The target was the divalent cation tolerance protein of the CutA1 family from Verrucomicrobiota.

Target sequence: MPESDDLYICWTTVSDQEEAELLADQIIQSKLAACVQIDSPIISVYRWQGKIEKDPEVRICINALESSIGRLESFVHEHHPYDTPKWVCAKAEKVSEKYLKWANEVCNLRGFI

Starting binder sequence: VTRAELRASLSREERFRLRELFRILAKRVLRARGIESTPRAYRRLFRYFEERAAERGVLDLEARQALYRRLARRLMQ

Predicted complex (target, then binder):
Amino acid sequence: MPESDDLYICWTTVSDQEEAELLADQIIQSKLAACVQIDSPIISVYRWQGKIEKDPEVRICINALESSIGRLESFVHEHHPYDTPKWVCAKAEKVSEKYLKWANEVCNLRGFI
Amino acid sequence: VTRAELRASLSREERFRLRELFRILAKRVLRARGIESTPRAYRRLFRYFEERAAERGVLDLEARQALYRRLARRLMQ
């Protein structure tokens, strides 16, 4: 486990705005992430069962501490509507000191449990 | 009733609980029918359940959950 908690940026997509809002609320209420951003609807283009699919979706961007990534991934997959959800994470190379301090505070508040 | 009226009939918390149930039922239904839960499949099934609720005017959370369970059972037969 890392001694200092790095920040990760994680992405998933869901079918509509209401699903995105509900998932974001669940993630934040569980203290699994510092922040969740919900994008305007997008069109996902991908190959599925031999056909090119184009579906409207809503992208969710999650700012989470490295120490929470495993629990966050498990939570998202457990609560995700799809069998094969998008899950892509990137370690943030640079994070402002104030933002990282705040992220640590909100994700490590023991009084929420 | 309309789908907008259906949505407005529940609080945010109630909609959250209904969506949680739907997610569970949808995966069971789709699995039983040999269908992967993809964005399209999930969206189409949700629309189907909501359309059935709108036709019947089922506004109450508990009644909606009961309807969802009945619909899921029928689709898995």
């Amino acid at each position: 486990m890392p001694e200092s908690d790095d920040l990760y940026i994680c992405w998933t997509t869901v079918s509509d705005q209401e699903e995105a809002e509900l998932l974001a609320d669940q993630i934040i209420q569980s203290k699994l992430a510092a922040c969740v951003q919900i994008d305007s609807p997008i069109i996902s283009v991908y190959r599925w069962q031999g056909k090119i699919e184009k579906d409207p979706e809503v992208r969710i961007c999650i700012n989470a501490l490295e120490s929470s990534i495993g629990r966050l991934e498990s939570f998202v997959h457990e609560h995700h509507p799809y069998d094969t959800p998008k899950w892509v994470c990137a370690k943030a190379e640079k994070v402002s000191e104030k933002y990282l301090k705040w992220a640590n505070e909100v994700c490590n508040l023991r009084g929420f449990i | 009733v309309t789908r907008a009226e259906l949505r407005a009939s529940l609080s945010r918390e109630e909609r959250f609980r209904l969506r949680e149930l739907f997610r569970i039922l949808a995966k069971r239904v789709l699995r039983a029918r040999g269908i992967e839960s993809t964005p399209r499949a999930y969206r189409r099934l949700f629309r189907y359940f909501e359309e059935r609720a709108a036709e019947r005017g089922v506004l109450d959370l508990e009644a909606r959950q009961a309807l969802y369970r009945r619909l899921a059972r029928r689709l898995m037969q």

All structures and effects on binding described here were computed, and none was measured.

## Variant 1: Arg12 to His and Glu20 to Tyr

Changing binder Arg12 to His and Glu20 to Tyr was predicted to be tolerated, with no gain over the starting design, which was retained. In helix 2, Arg12 had formed a salt bridge with target Asp25, whereas histidine only grazed target Glu21. Tyr20 traded a hydrogen bond to target Gln26 for contact with target Leu22, and binder Arg23 picked up interactions with both. Gains may have offset losses.

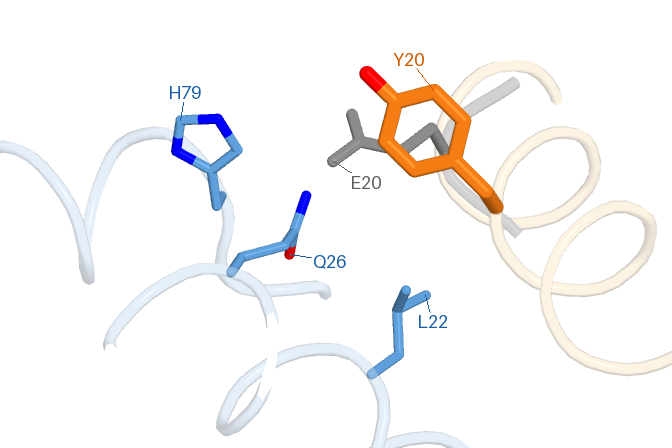
Glu20 to Tyr, with the old side chain in gray, the new one in orange, and target Leu22, Gln26 and His79 in blue. Only one of the repeated predictions is pictured each time, with dashes for its possible hydrogen bonds; the discussion ignores those that don't recur across predictions.

## Variant 2: Arg12 to Leu

The single binder substitution Arg12 to Leu ranked level with the starting design and was not kept. The salt bridge to target Asp25 again gave way to a faint contact with target Glu21. This suggested that the bridge contributed little, as is common when water competes for a pair of charges.

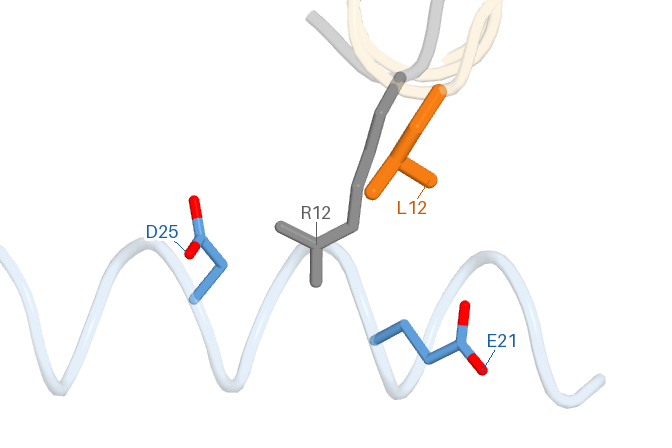
Arg12 to Leu beside target Glu21 and Asp25.

## Variant 3: Phe16 to Leu and Val29 to Ala

Together, Phe16 to Leu and Val29 to Ala in binder helix 2 came out ahead in the prediction, giving a new best design so far. Phe16 had rested against target Leu22 and Gln26, while the smaller leucine lay against target Glu18 and Leu22. Binder position 29 had no lasting contact before or after. A better hydrophobic fit around target Leu22 was a plausible explanation, but neither substitution was tested alone.

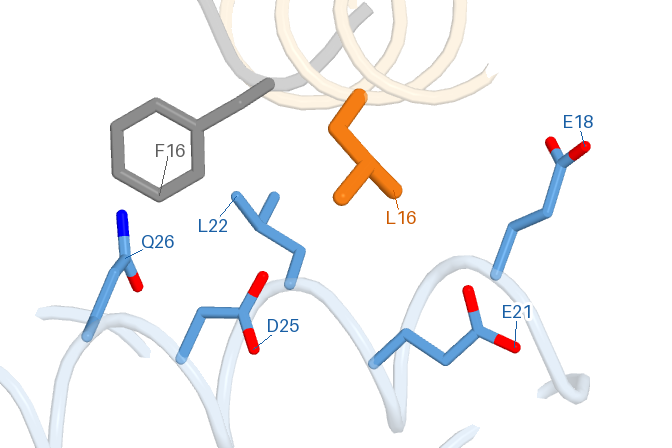
Phe16 to Leu among target Glu18, Glu21, Leu22, Asp25 and Gln26.

## Variant 4: Gln65 to Met

The calculation was indifferent to Gln65 to Met in binder helix 4, so glutamine stayed. Neither side chain engaged the target steadily, and the more hydrophobic methionine presumably had no target surface to cover.

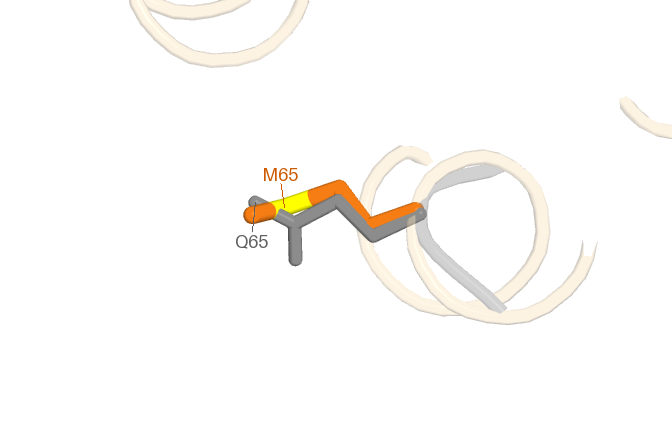
Gln65 to Met, with no target residue near enough to draw.

## Variant 5: Arg23 to Thr

Arg23 to Thr in binder helix 2 ranked worse than the best design so far. Arginine had lain along target His79 and Pro81, donating hydrogen bonds to target Gln26 and the His79 backbone. Threonine kept only the Pro81 contact, and binder Arg19 also stopped resting against target Glu18. The short, branched side chain probably lacked the reach to serve this patch.

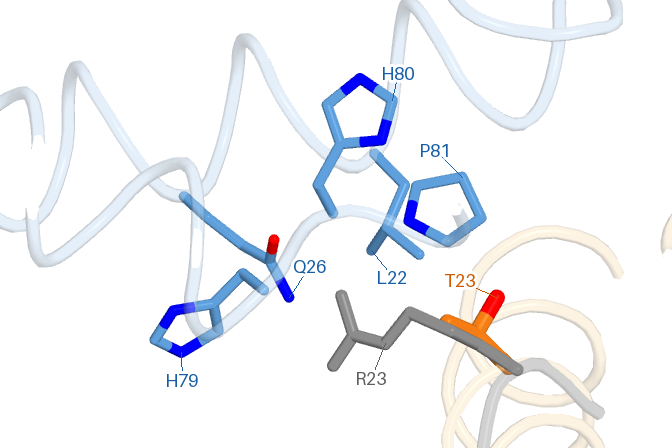
Arg23 to Thr with target Leu22, Gln26, His79, His80 and Pro81.

## Variant 6: Glu36 to Met

In the binder loop, Glu36 to Met was neutral in silico and was not adopted. Glutamate had leaned on target Trp48 and Asp83 and hydrogen-bonded to target Thr84, at the price of placing its charge near that of Asp83. Methionine preserved the packing while removing both the hydrogen bond and the repulsion, effects that may have cancelled.

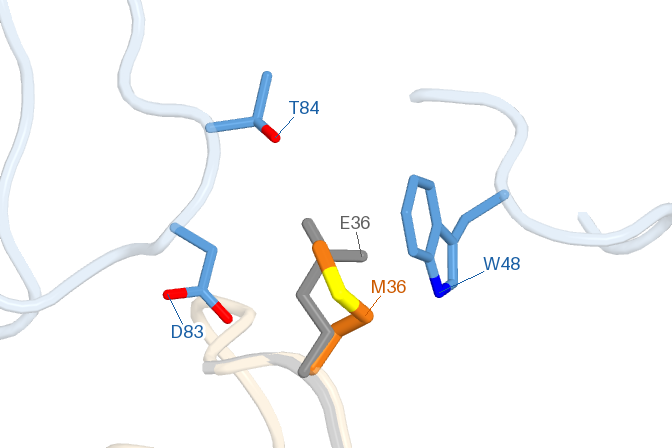
Glu36 to Met beside target Trp48, Asp83 and Thr84.

## Variant 7: Arg43 to Glu

The calculation disfavored Arg43 to Glu in binder helix 3. Arginine had rested on target Asp55 and Pro56 and formed a salt bridge with Asp55. Glutamate lost these contacts and sat near target Asp16. The likely cost was the exchange of an attraction for a repulsion on an acidic surface.

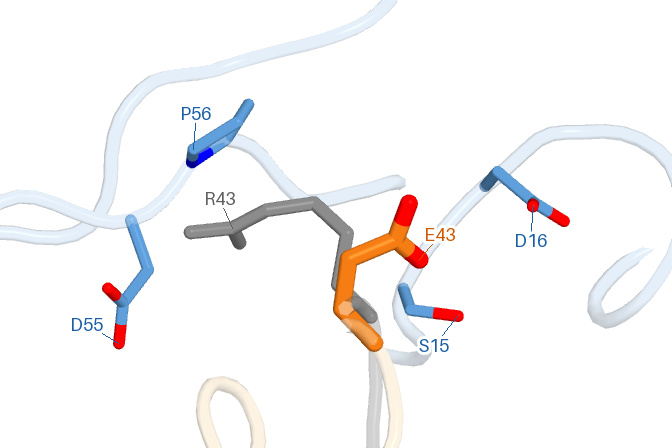
Arg43 to Glu with target Ser15, Asp16, Asp55 and Pro56.

## Variant 8: Arg19 to Glu and Arg23 to Met

A binder carrying Arg19 to Glu and Arg23 to Met came out far behind in the prediction. Arg19 had formed salt bridges with target Asp16, Glu18 and Glu19, and Arg23 had hydrogen-bonded to target Gln26 and the His79 backbone. The variant could not be placed reliably on the target, so its new contacts were unknown. An acidic cluster would be expected to repel glutamate, and methionine cannot donate arginine's hydrogen bonds, but the share of each substitution remained unresolved.

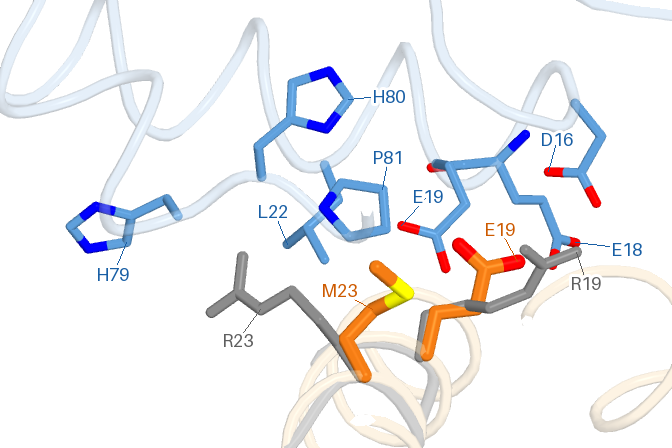
Arg19 to Glu and Arg23 to Met, laid onto the earlier design's pose, with target residues including Asp16, Glu18, Glu19, His79 and Pro81.

## Variant 9: Arg52 to Glu

Arg52 to Glu in binder helix 3 was predicted to be tolerated, and the best design so far stood. Neither residue held a steady contact with the target, although binder Arg19 lost its packing against target Glu18. Making the binder more negative was apparently not damaging in itself, and the location of the charge seemed to matter more.

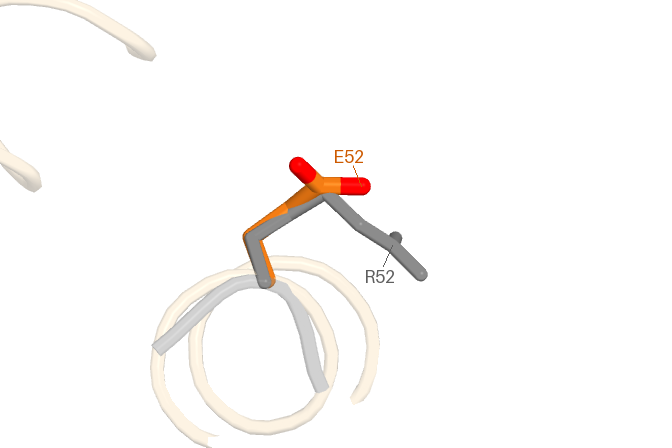
Arg52 to Glu, with no target residue within drawing range.

## Variant 10: Phe46 to Val

With Phe46 to Val in helix 3, the binder outperformed the best design so far in silico, and the substitution was carried forward. Phenylalanine had made no consistent contact, and valine merely brushed target Asp16. However, binder Tyr42, a helical turn away, gained contact with target Ser15. Removing the bulky ring may have let the helix settle closer, enough to outweigh a new approach between the like charges of binder Glu50 and target Glu18.

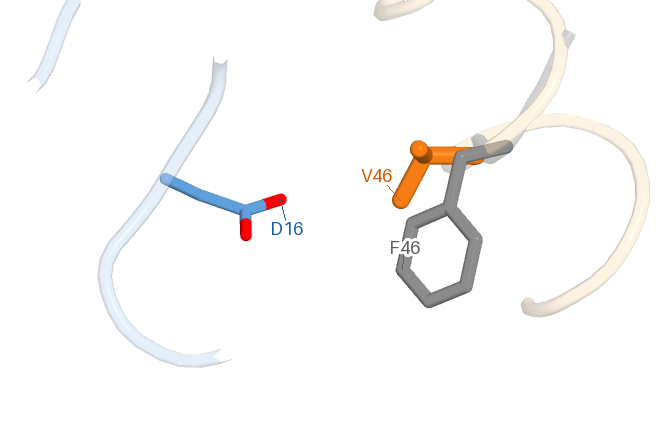
Phe46 to Val near target Asp16.

## Variant 11: Arg28 to Glu

Reversing a charge in binder helix 2, Arg28 to Glu, left the ranking about the same and was not kept. As at position 52, neither side chain had a regular partner on the target, which probably explained the tolerance.

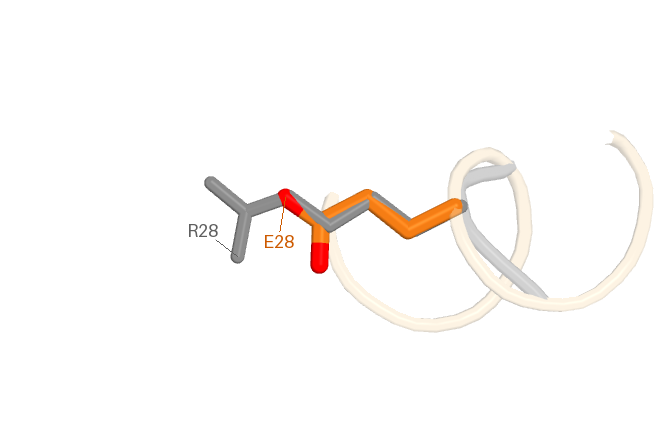
Arg28 to Glu, with no target residue close enough to show.

## Variant 12: Gln65 to Met

Gln65 to Met, now in the binder containing Val46, again ranked alongside the best design so far and was set aside. This helix 4 position still made no sustained contact with the target.

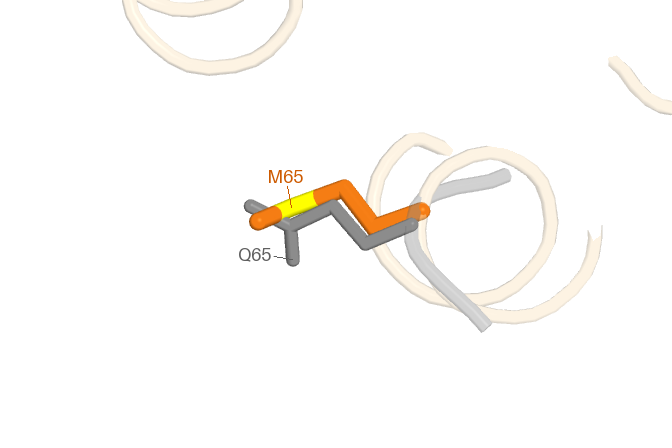
Gln65 to Met, with the target too distant to be drawn.

## Variant 13: Thr38 to Glu

Thr38 to Glu in the binder loop was predicted to be damaging. Both side chains lay against target Trp48, so the contacts did not explain the result. One possibility was that a carboxylate paid more than threonine for shedding water beside the aromatic ring.

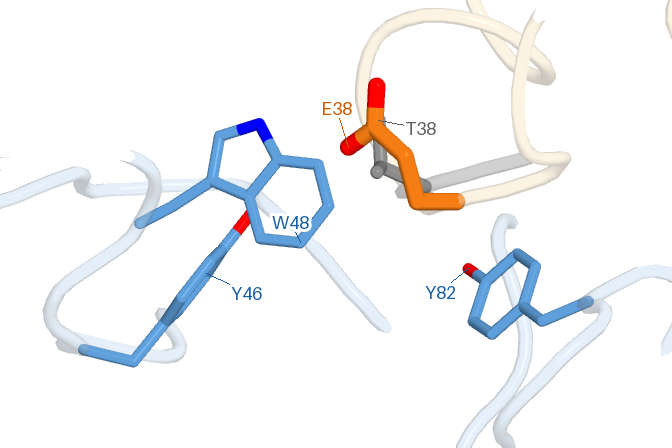
Thr38 to Glu with target Tyr46, Trp48 and Tyr82.

## Variant 14: Leu6 to Val and Arg47 to Glu

Pairing Leu6 to Val in binder helix 1 with Arg47 to Glu in helix 3 made no clear difference to the prediction, and neither was retained. Both positions lacked stable target contacts before and after. Binder Arg23 gained contact with target Leu22, without an evident net benefit.

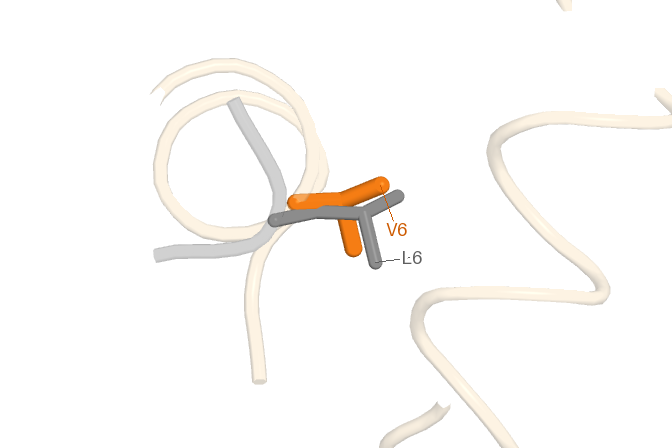
Leu6 to Val, with no target residue near enough to appear.

## Variant 15: Glu36 to Lys

Binder Glu36 to Lys came out even with the best design so far, so glutamate remained. Lysine removed the like-charge pairing with target Asp83, but only skimmed that residue and target Thr84. The hydrogen bond to Thr84 disappeared, and binder positions 36 and 38 both lost contact with target Trp48. As with methionine, relief from repulsion may have balanced the lost interactions.

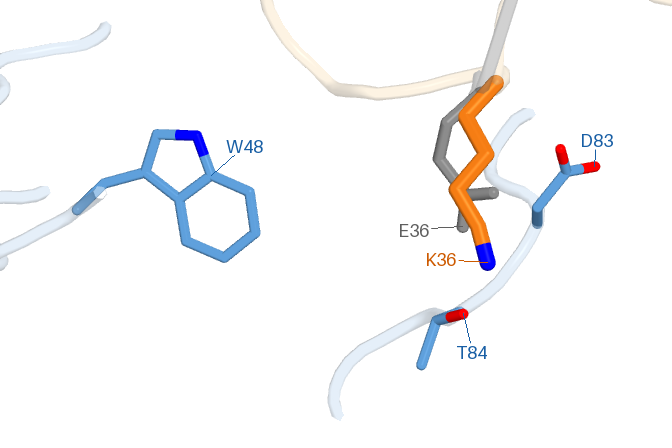
Glu36 to Lys beside target Trp48, Asp83 and Thr84.

## Variant 16: Ile35 to Tyr and Arg40 to Ala

The combination of binder Ile35 to Tyr and Arg40 to Ala underperformed in silico. In helix 3, Arg40 had formed salt bridges with target Glu53 and Asp55, whereas alanine scarcely reached Asp55. In the loop, tyrosine lost the marginal contact that Ile35 had made with target Asp83. The missing salt bridges were the likelier cause, although the tyrosine could also have contributed.

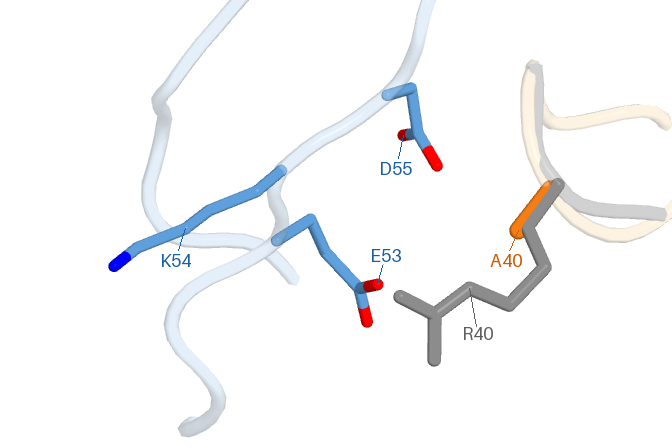
Arg40 to Ala with target Glu53, Lys54 and Asp55.

## Variant 17: Glu20 to Asn

Glu20 to Asn in binder helix 2 was favored by the calculation, and this variant became the best design so far. Both residues touched target Leu22 and hydrogen-bonded to target Gln26, so the contacts alone did not account for the gain. The neutral amide may have helped by preserving the hydrogen bond while removing a negative charge facing an acidic target. Tyrosine in variant 1 had also removed the charge, but had given up that bond.

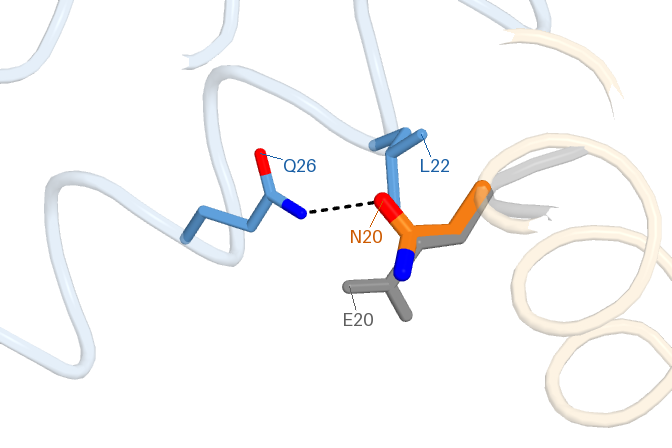
Glu20 to Asn beside target Leu22 and Gln26.

## Variant 18: Arg12 to Asp and Ala29 to Glu

Introduced together in binder helix 2, Arg12 to Asp and Ala29 to Glu ranked far worse. Arginine's salt bridges to target Glu21 and Asp25 vanished, and neither new residue made steady contact. Histidine and leucine had been tolerated at position 12 in the starting design, so lost bridges seemed an incomplete explanation. Added negative charge or aspartate's poor helix-forming tendency may have mattered, but the two substitutions could not be separated.

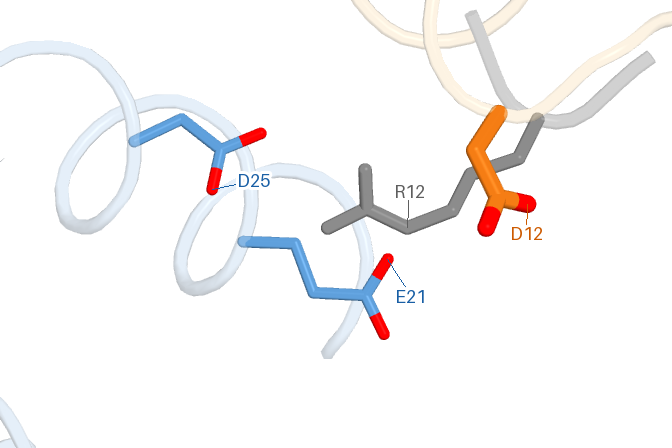
Arg12 to Asp with target Glu21 and Asp25.

## Variant 19: Tyr42 to Leu

Tyr42 to Leu in binder helix 3 fell behind in the prediction. Tyrosine had spanned target Ser15, Glu19, Pro81 and Tyr82, with a hydrogen bond to Glu19, while leucine reached only Pro81 and Tyr82. Binder Lys27 also lost a salt bridge to target Asp83, and binder Arg19 and Thr38 lost packing against target Glu19 and Trp48, respectively. New interactions of binder Arg23 with target Glu19, Leu22 and Gln26 did not compensate. The ring and its hydroxyl appeared to tie neighboring target patches together.

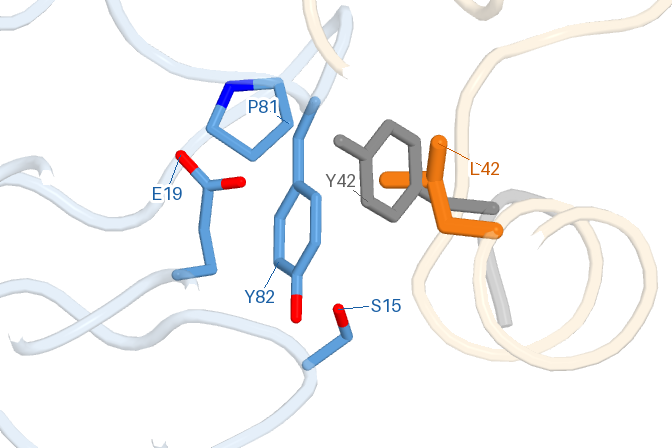
Tyr42 to Leu among target Ser15, Glu19, Pro81 and Tyr82.

## The final design and what the predictions favored

The best design overall was variant 17, which carried Phe16 to Leu, Glu20 to Asn, Val29 to Ala and Phe46 to Val. It ranked far better than the starting design, and its interface was predicted with confidence.

Final binder sequence: VTRAELRASLSREERLRLRNLFRILAKRALRARGIESTPRAYRRLVRYFEERAAERGVLDLEARQALYRRLARRLMQ

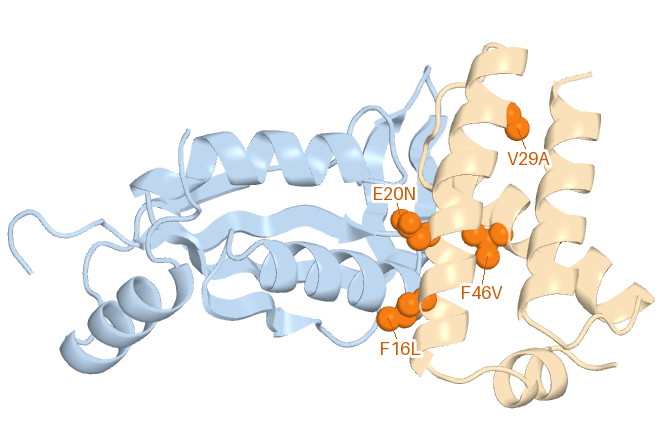
The final complex, with the target in pale blue, the binder in pale orange and side chains that differ from the start as orange spheres.

The predictions favored long, positively charged side chains facing the target's acidic patches. Binder Arg19 met target Asp16, Glu18 and Glu19, while binder Arg40 and Arg43 faced the target strand from Glu53 to Pro56. Binder Arg23 supplied the reach and hydrogen bonding suited to the region around target His79. Single substitutions supported arginine at positions 23 and 43, whereas the evidence for 19 and 40 came from paired changes. Binder Arg7, Arg15, Lys27, Ser37 and Pro39 also lined the modelled interface but were never varied.

Between the charges, the calculation preferred a binder with tyrosine at 42, threonine over glutamate at 38 against target Trp48, a neutral amide at 20 beside target Gln26, and valine over phenylalanine at 46. Leucine at 16, against target Leu22, was favored in combination with alanine at 29. Binder position 36 accepted varied chemistry, and positions 28, 47 and 52 tolerated charge reversal.

The changes to avoid, according to the predictions, were shortening the far-reaching binder side chains at 23, 42 and probably 40, and placing acidic residues at 38, 43 and probably 12 and 19.